Mutating an antibody Fv against ribosomal protein bL17

The starting design is an antibody Fv modelled against large ribosomal subunit protein bL17, where it sits across a helical patch and an acidic stretch near the C-terminus.

Target sequence: MRHRHGLRKLNRTSSHRLAMLRNMSNSLIEHEVIKTTLPKAKELRKVVEPLITLGKKPSLANRRLAFNRLRDRDSVTKLFEVLGPRYATRPGGYLRVLKFGFRVGDNAPMALVELLDRPEVEEVEVQEAE

Starting design: VH: QVQLKQSGPGLVQPSQSLSITCTVSGFSLTDANVHWVRQSPGKGLEWLGVIRSSGSTRYNTPFTSRLSINKDNSKSQVFFKMNSLQSNDTAIYYCARTFSKYSYAFGYWGQGTLVTVSA VL: DILLTQSPVILSVSPGERVSFSCRASQSIQNHLHWYQQRTNGSPRLLIKYPSFLEDGIPSRFSGSGSGTDFTLSINSVESEDIADYYCQQFKRYPFTFGAGTKLELK

Modelled complex:
């Protein structure tokens, strides 16, 4: 074993990352457009697209699965009532990651993450996500 | 069960104001958006505007100068007011709820209020 | 404003026949379209969310398809309770607009 047996990984770092991805998932579902770093945007896509696929097949079991991952009732409601039907005939690729400059200070590459095929609204406020 | 019940006058004189109250039950006005749609022989179904769960509003452009939509969350009431009615405003007026604050599908409708503006 | 053109204006059919309702948008609305049924003296009733997602409680004889500018509602075997007006509605952008409707009647 390359790693010493009995050494503990910092669960705080892993739990922080999972909580961050859950919070970003809830934010993307609610606002449909968010701004975050490019690496986080790519990870977020891997988490959210399976959730949208789950939302296409409404059942009590699938709602429970989505709630276990999102822990937010409003997000689960929107997933099954809105996003699932929106993408019912699309096999995948429900969101897009667009490069969006660099953050002041650390020069981190930034991205917009957006759900496709959104209805156009008069005004959309982009949420900053960590 | 979700219900929307409408009240208000059926006959209105020209240049007068129309007021319709939509009383809702089975849900909170903080959880859904309420839209107003009218139906007339000349223009068919016509979207008039929305009051959102947040209280923000959006009106169809021809009506922005004379339409006001308000609500009282504690009384479960939505108030539709339109000023300066003319004969071409004769229609059935509906309030309608979307399934949730994120939806644009009108899943629940009031019974309609026939409004006649005398010529 | 996005114009929705429904055709035909009237469909006259016998019970058990298959019928189709057409809705054409003046510009692409992607899949942002709903279908409604309205019986005489009734309020509109949501049938289909987006082009093809049947609302709960709607019989499986109803179906929908399409994207972009061309959309179809179908009833594979018409029943007498299906006598109504049928409307499409776009929600791609404000103002939301409706088609003029297609009346379904029995011969």
């Amino acid at each position: 074993m390359r790693h010493r047996h009995g050494l503990r990984k910092l669960n705080r770092t892993s739990s922080h990352r999972l909580a961050m991805l859950r919070n970003m998932s809830n934010s993307l579902i609610e606002h449909e457009v968010i701004k975050t770093t490019l690496p986080k945007a790519k990870e977020l896509r891997k988490v959210v697209e399976p959730l949208i696929t789950l939302g296409k097949k409404p059942s009590l079991a699938n709602r429970r699965l989505a709630f276990n991952r999102l822990r937010d009732r409003d997000s689960v409601t929107k997933l099954f009532e809105v996003l699932g039907p929106r993408y019912a005939t699309r096999p995948g690729g429900y969101l897009r990651v667009l490069k969006f400059g660099f953050r002041v200070g650390d020069n981190a590459p930034m991205a917009l993450v957006e759900l496709l095929d959104r209805p156009e609204v008069e005004e959309v406020e982009v949420q900053e996500a960590e | 069960q979700v219900q929307l019940k409408q009240s208000g006058p059926g006959l209105v004189q020209p240049s007068q104001s129309l007021s319709i109250t939509c009383t809702v039950s089975g849900f909170s006005l903080t959880d859904a958006n309420v839209h107003w749609v009218r139906q007339s022989p000349g223009k068919g179904l016509e979207w008039l505007g929305v009051i959102r769960s947040s209280g923000s509003t959006r009106y169809n452009t021809p009506f922005t100068s004379r339409l006001s939509i308000n609500k009282d969350n504690s009384k479960s009431q939505v108030f539709f007011k339109m000023n300066s009615l003319q004969s071409n405003d004769t229609a059935i007026y509906y309030c309608a709820r979307t399934f949730s604050k994120y939806s644009y599908a009108f899943g629940y409708w009031g019974q309609g209020t026939l409004v006649t503006v005398s010529a | 404003d996005i114009l929705l053109t429904q055709s035909p204006v009237i469909l006259s059919v016998s019970p058990g026949e298959r019928v189709s309702f057409s809705c054409r948008a003046s510009q692409s609305i992607q899949n942002h379209l709903h279908w409604y049924q309205q019986r005489t003296n009734g309020s509109p009733r949501l049938l289909i969310k987006y082009p093809s997602f049947l609302e709960d409680g709607i019989p499986s004889r109803f179906s929908g398809s399409g994207s972009g500018t061309d959309f179809t509602l179908s009833i594979n075997s018409v029943e007498s309770e299906d006598i109504a007006d049928y409307y499409c509605q776009q929600f791609k952008r404000y103002p939301f607009t409706f088609g003029a409707g297609t009346k379904l009647e029995l011969k």

Numbering runs sequentially along each chain, and antibody residues are marked VH or VL. VL Y50, VL F53 and VL N31 gather around target P85 and R86, while VH Y102 rests against target K78. Other VL residues cover target D117 to E120, and VH R58 pairs with target E122.

Every structure and binding outcome here comes from computation, not from experiment. Each trial mutates the parent sequence, meaning the best design so far, which is replaced only where stated.

1. What do VH R58Y and VH Y104K do together? Result: Predicted affinity rises, and both mutations enter the parent sequence. VH 58 gives up its salt bridge to target E122. VH K104 takes over that pairing and packs against target V121, which the tyrosine only grazed. Lysine plausibly suits this acidic stretch, but neither mutation can be credited separately.

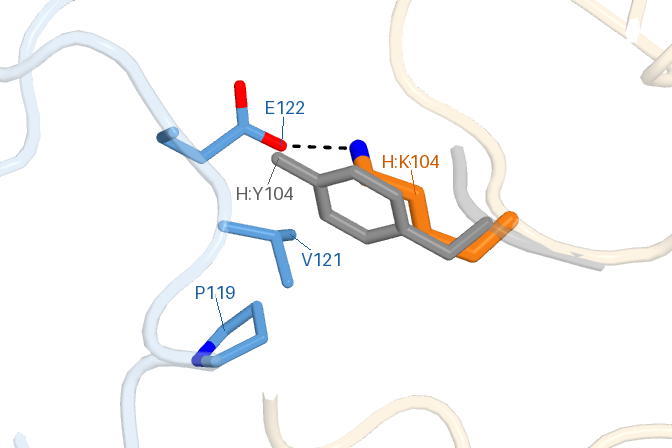
VH Y104K with target P119, V121 and E122, showing the old side chain in gray, the new in orange and target residues in blue. Each close-up shows one of several predicted models, with close polar atoms joined by dashes; the description keeps to bonds found in a majority of the models.

2. How does VL K92Y fare? Result: It is predicted to be advantageous and is carried forward. The salt bridge to target E120 goes, but tyrosine lies against P119 and E120, and backbone hydrogen bonding extends to V121. Elsewhere, VH R52 gains salt bridges to target E125 and E128, and VH Y58 meets target V124. The ring may help align this target segment along the antibody.

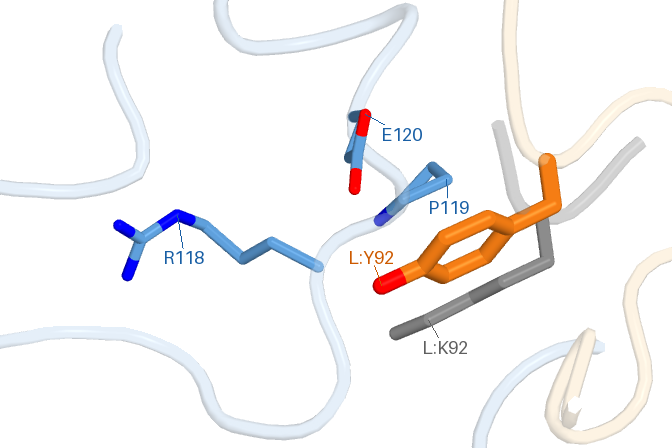
VL K92Y beside target R118, P119 and E120.

3. What follows from VL N31Y? Result: The variant is inferior by the score. Asparagine hydrogen-bonds to the backbone of target P85 and R86, whereas tyrosine bonds to T89 instead. A short amide seems better matched to that backbone.

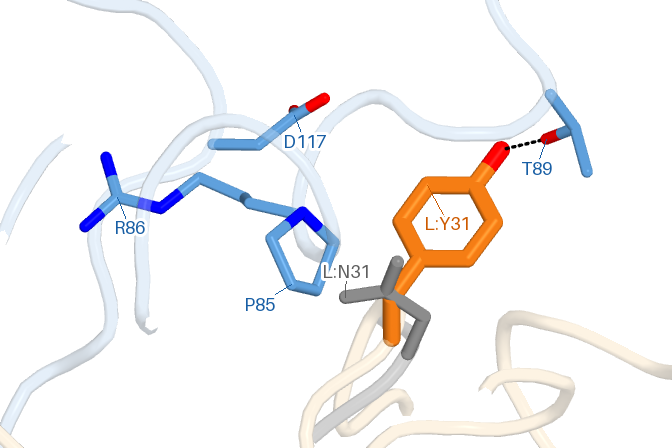
VL N31Y among target P85, R86, T89 and D117.

4. What if VL F91W accompanies VL Y92F? Result: Predicted affinity falls. VL W91 makes fuller contact with target P119, and VL F92 keeps the tyrosine's packing and backbone bonds. These contacts do not explain the decline.

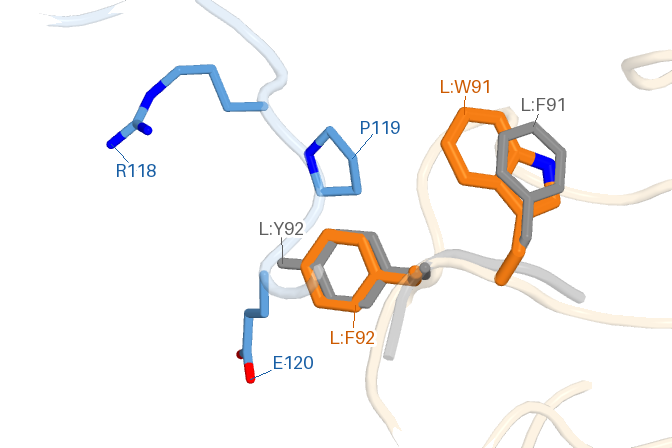
VL Y92F and VL F91W near target R118, P119 and E120.

5. What is the effect of VH Y102D? Result: The mutation is predicted to be damaging. Aspartate forms a salt bridge with target K78 but loses the tyrosine's contact with D74 and hydrogen bond to E30. The VH R52 salt bridges and VH Y58 packing also disappear, and the new charge pair apparently cannot compensate.

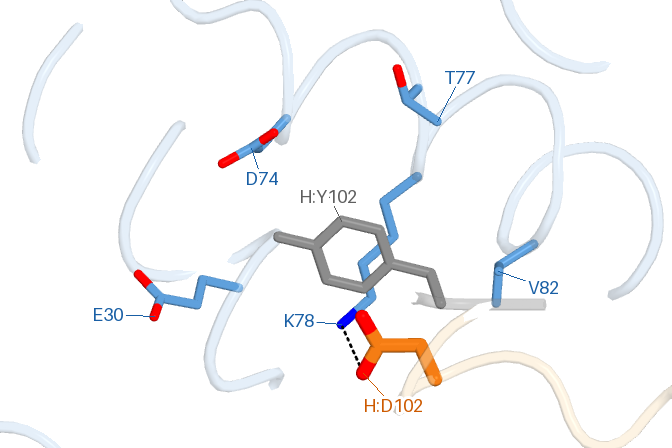
VH Y102D with target E30, D74, T77 and K78.

6. How does the design respond to VL F96Y? Result: Predicted affinity falls sharply. Either ring touches target V121, but with tyrosine, VH R52 and VH Y58 lose hold of target V124, E125 and E128. The added hydroxyl may fit poorly in this nonpolar contact and displace the segment beyond it.

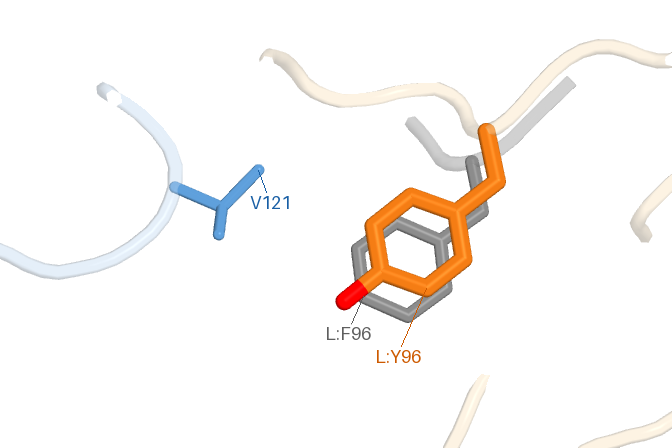
VL F96Y next to target V121.

7. What does VL Y92R do? Result: By the score, it is far inferior. Like the original lysine, arginine forms a salt bridge with target E120 but lacks the P119 packing and V121 backbone bond. The VH R52 and VH Y58 contacts vanish too, suggesting that shape matters more here than complementary charge.

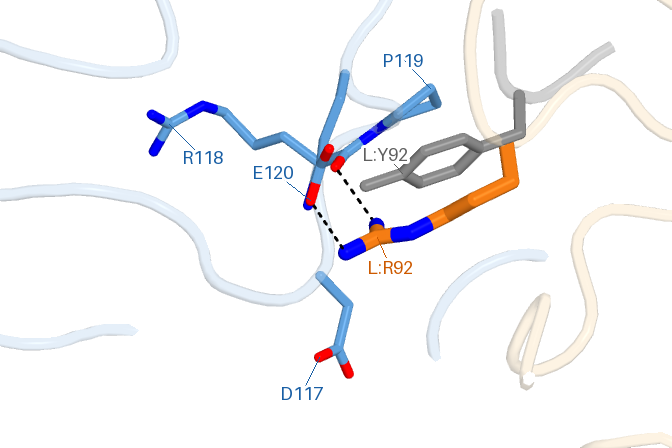
VL Y92R alongside target D117 to E120.

8. What happens with VL F53T? Result: It is predicted to be tolerated, scoring about the same, and the parent sequence stays. Phenylalanine leans on target P85 and A88, while threonine finds no lasting contact. The ring therefore appears dispensable.

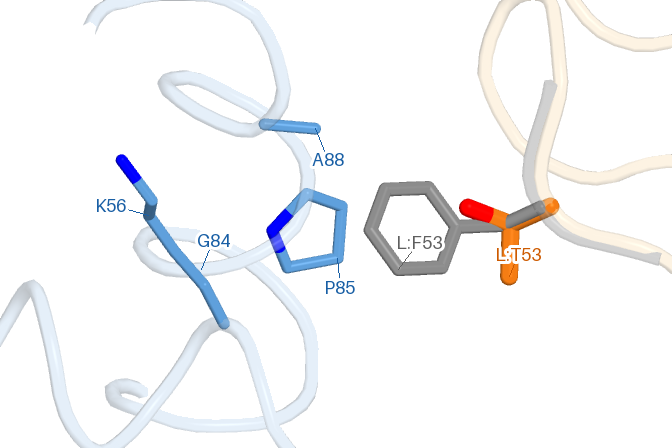
VL F53T near target G84, P85 and A88.

9. How do VH S103L and VL F96Q fare as a pair? Result: Together they are predicted to be damaging. VH L103 reaches target V82, where serine only brushed E81, but VL Q96 nearly loses contact with target V121. VH R52 and VH Y58 also disengage. Losses along the acidic stretch may outweigh gains on the helical patch.

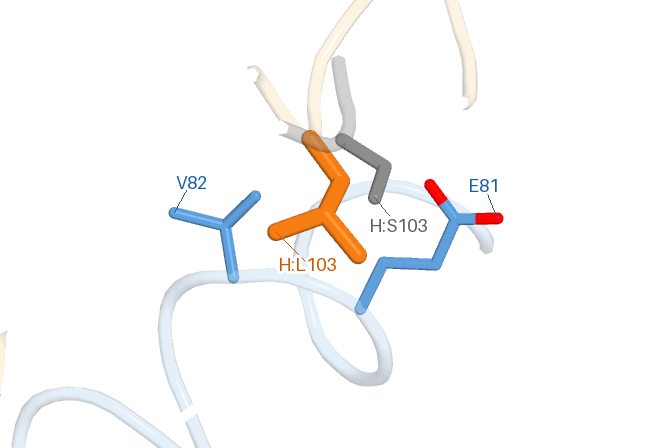
VH S103L beside target E81 and V82.

10. What comes of VL N31I with VL Y92Q? Result: Predicted affinity falls. The VL I31 side chain cannot hydrogen-bond to the backbone of target P85 and R86. VL Q92 retains its backbone bonds but not the ring's packing against target P119 and E120. Either loss could be responsible.

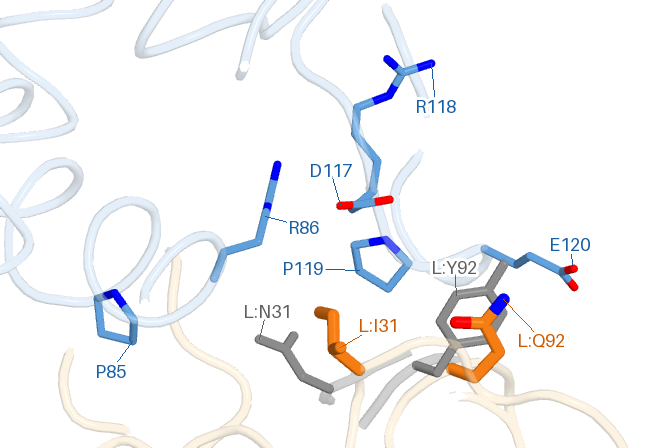
VL Y92Q and VL N31I with target P85, R86, P119 and E120.

11. What about VL Y50F plus VL F96W? Result: This pair is predicted to be severely damaging. VL F50 still rests on target P85 and R86, but VL W96 loses the contact with target V121. Excess bulk at VL 96 is a plausible cause, although the trial does not isolate it.

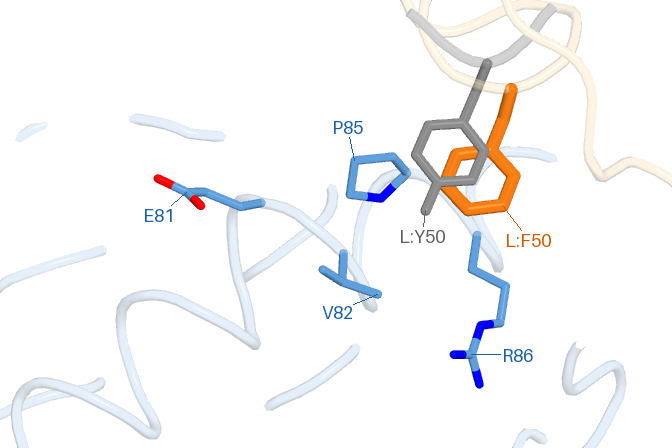
VL Y50F among target E81, V82, P85 and R86.

12. What happens when VL Y94F joins VL F96Y? Result: The variant is far inferior by the score. Both rings still touch target V121, but VL 94 loses its hydrogen bond to target E125 and its contact with V124. Because VL F96Y alone causes a large predicted loss, the share due to VL Y94F is unclear.

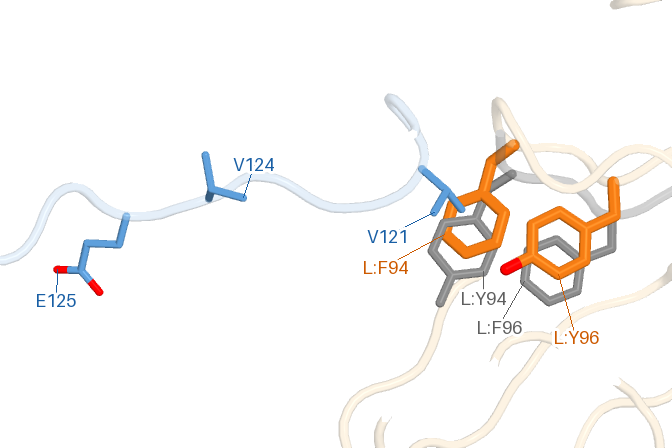
VL Y94F and VL F96Y by target V121, V124 and E125.

13. How does VL Y94S compare with the parent sequence? Result: It is inferior by the score. Serine merely skims target E120 to E123, whereas tyrosine packs against V121 and V124 and hydrogen-bonds to E125. The VH R52 salt bridges go as well, so the tyrosine's reach probably helps position this helix.

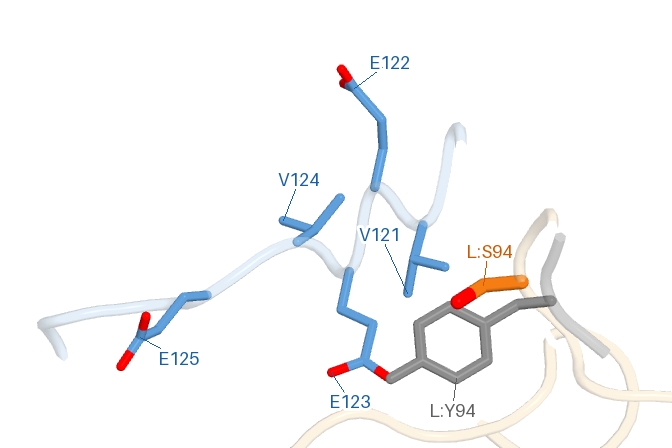
VL Y94S alongside target V121 to E125.

14. What does VL F91M change? Result: Predicted affinity falls steeply. The phenylalanine only grazes target P119 and V121, yet with methionine the complex cannot be modelled reliably. The ring may support the antibody's own loops, but its target contacts offer no explanation.

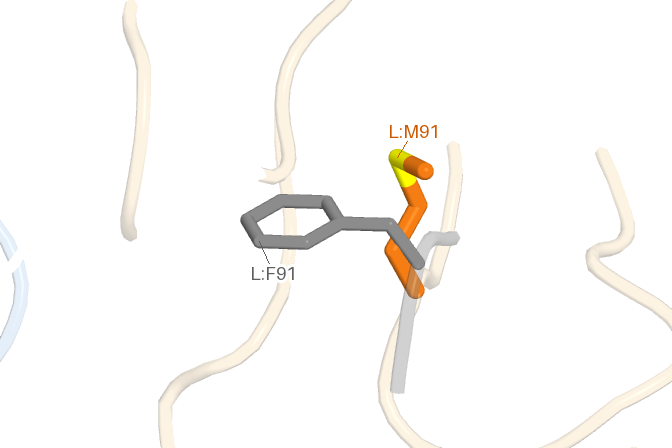
VL F91M, with no target residue near enough to draw.

15. What is the outcome of VL F53I? Result: It is superior by the score and becomes part of the parent sequence. Isoleucine keeps the contact with target P85 and drops A88. A compact hydrophobic group may fit the proline better than a ring while holding a contact that threonine cannot.

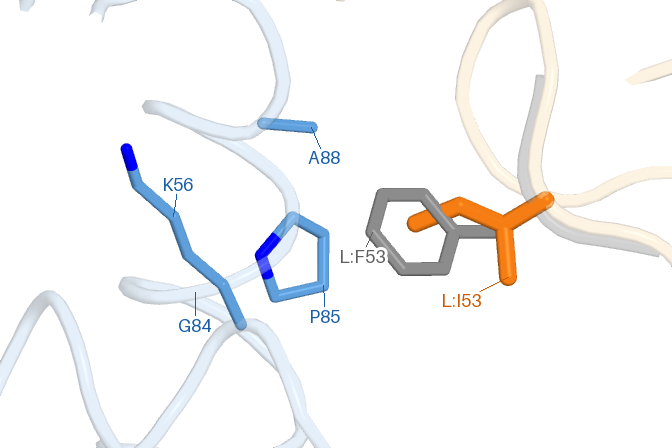
VL F53I near target G84, P85 and A88.

16. How does VL Y50Q fare? Result: The mutation is predicted to be highly damaging. Tyrosine lies against target P85, and the glutamine variant has no dependable placement on the target. Aromatic rings often stack well on proline, so losing that interaction is a possible cause.

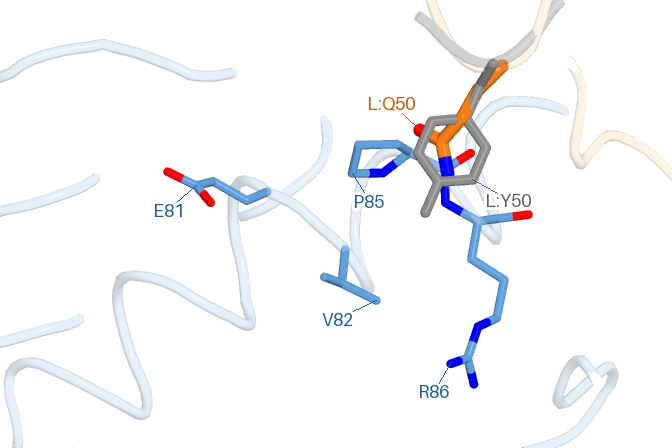
VL Y50Q laid onto the parent's pose, with target E81, V82, P85 and R86.

17. What do VH K104G and VL N31I do in combination? Result: Predicted affinity falls a long way, and no trustworthy binding arrangement emerges. In the parent, VH K104 touches target V121 and pairs with E125, while VL N31 bonds to the backbone of target P85 and R86. The replacements lack those chemical groups, though their separate effects are unknown.

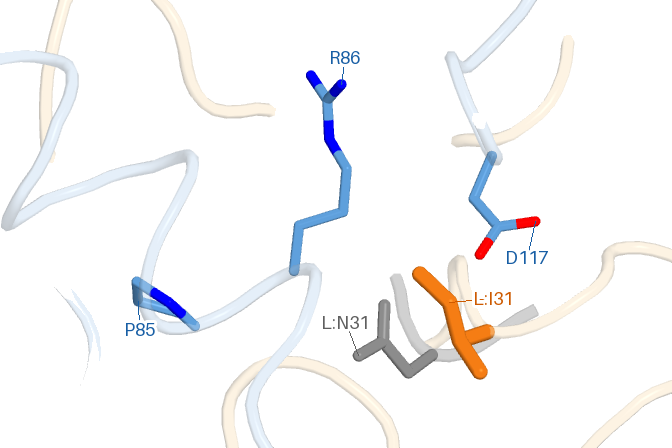
VL N31I with target P85, R86 and D117.

The best design overall carries VH R58Y, VH Y104K, VL K92Y and VL F53I. It is far superior to the start by the score, and its interface is predicted with confidence.

Final design: VH: QVQLKQSGPGLVQPSQSLSITCTVSGFSLTDANVHWVRQSPGKGLEWLGVIRSSGSTYYNTPFTSRLSINKDNSKSQVFFKMNSLQSNDTAIYYCARTFSKYSKAFGYWGQGTLVTVSA VL: DILLTQSPVILSVSPGERVSFSCRASQSIQNHLHWYQQRTNGSPRLLIKYPSILEDGIPSRFSGSGSGTDFTLSINSVESEDIADYYCQQFYRYPFTFGAGTKLELK

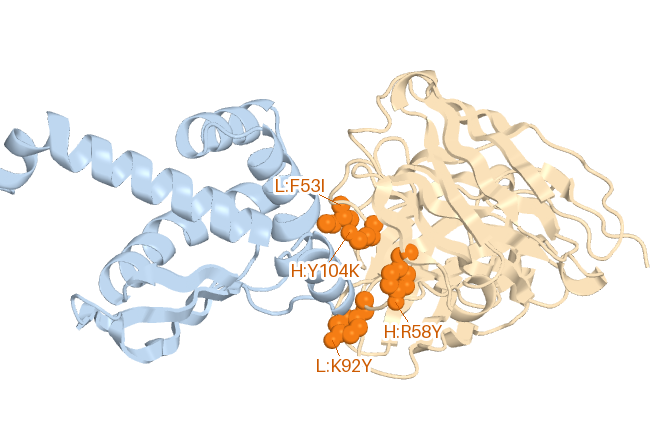
The whole final complex, with the target in pale blue, the antibody in pale orange and side chains that differ from the start as orange spheres.

What does this target want from a binder? Along target P119 to V124, the predictions favor aromatic packing from VL Y92, VL Y94 and VL F96, with VH Y58 alongside and phenylalanine retained at VL 91. Positive side chains at VH 52 and VH 104 meet target E125, and the former also reaches E128. Around target P85, the preference is for a ring at VL 50, a short amide at VL 31 and isoleucine at VL 53. Tyrosine at VH 102 covers target D74, T77 and K78.

The predictions argue against trading the rings at VL 92 or VH 102 for charges, even when a salt bridge forms. They also disfavor removing the rings at VL 50, VL 91 or VL 94, putting tyrosine at VL 31, or adding even a hydroxyl to VL F96.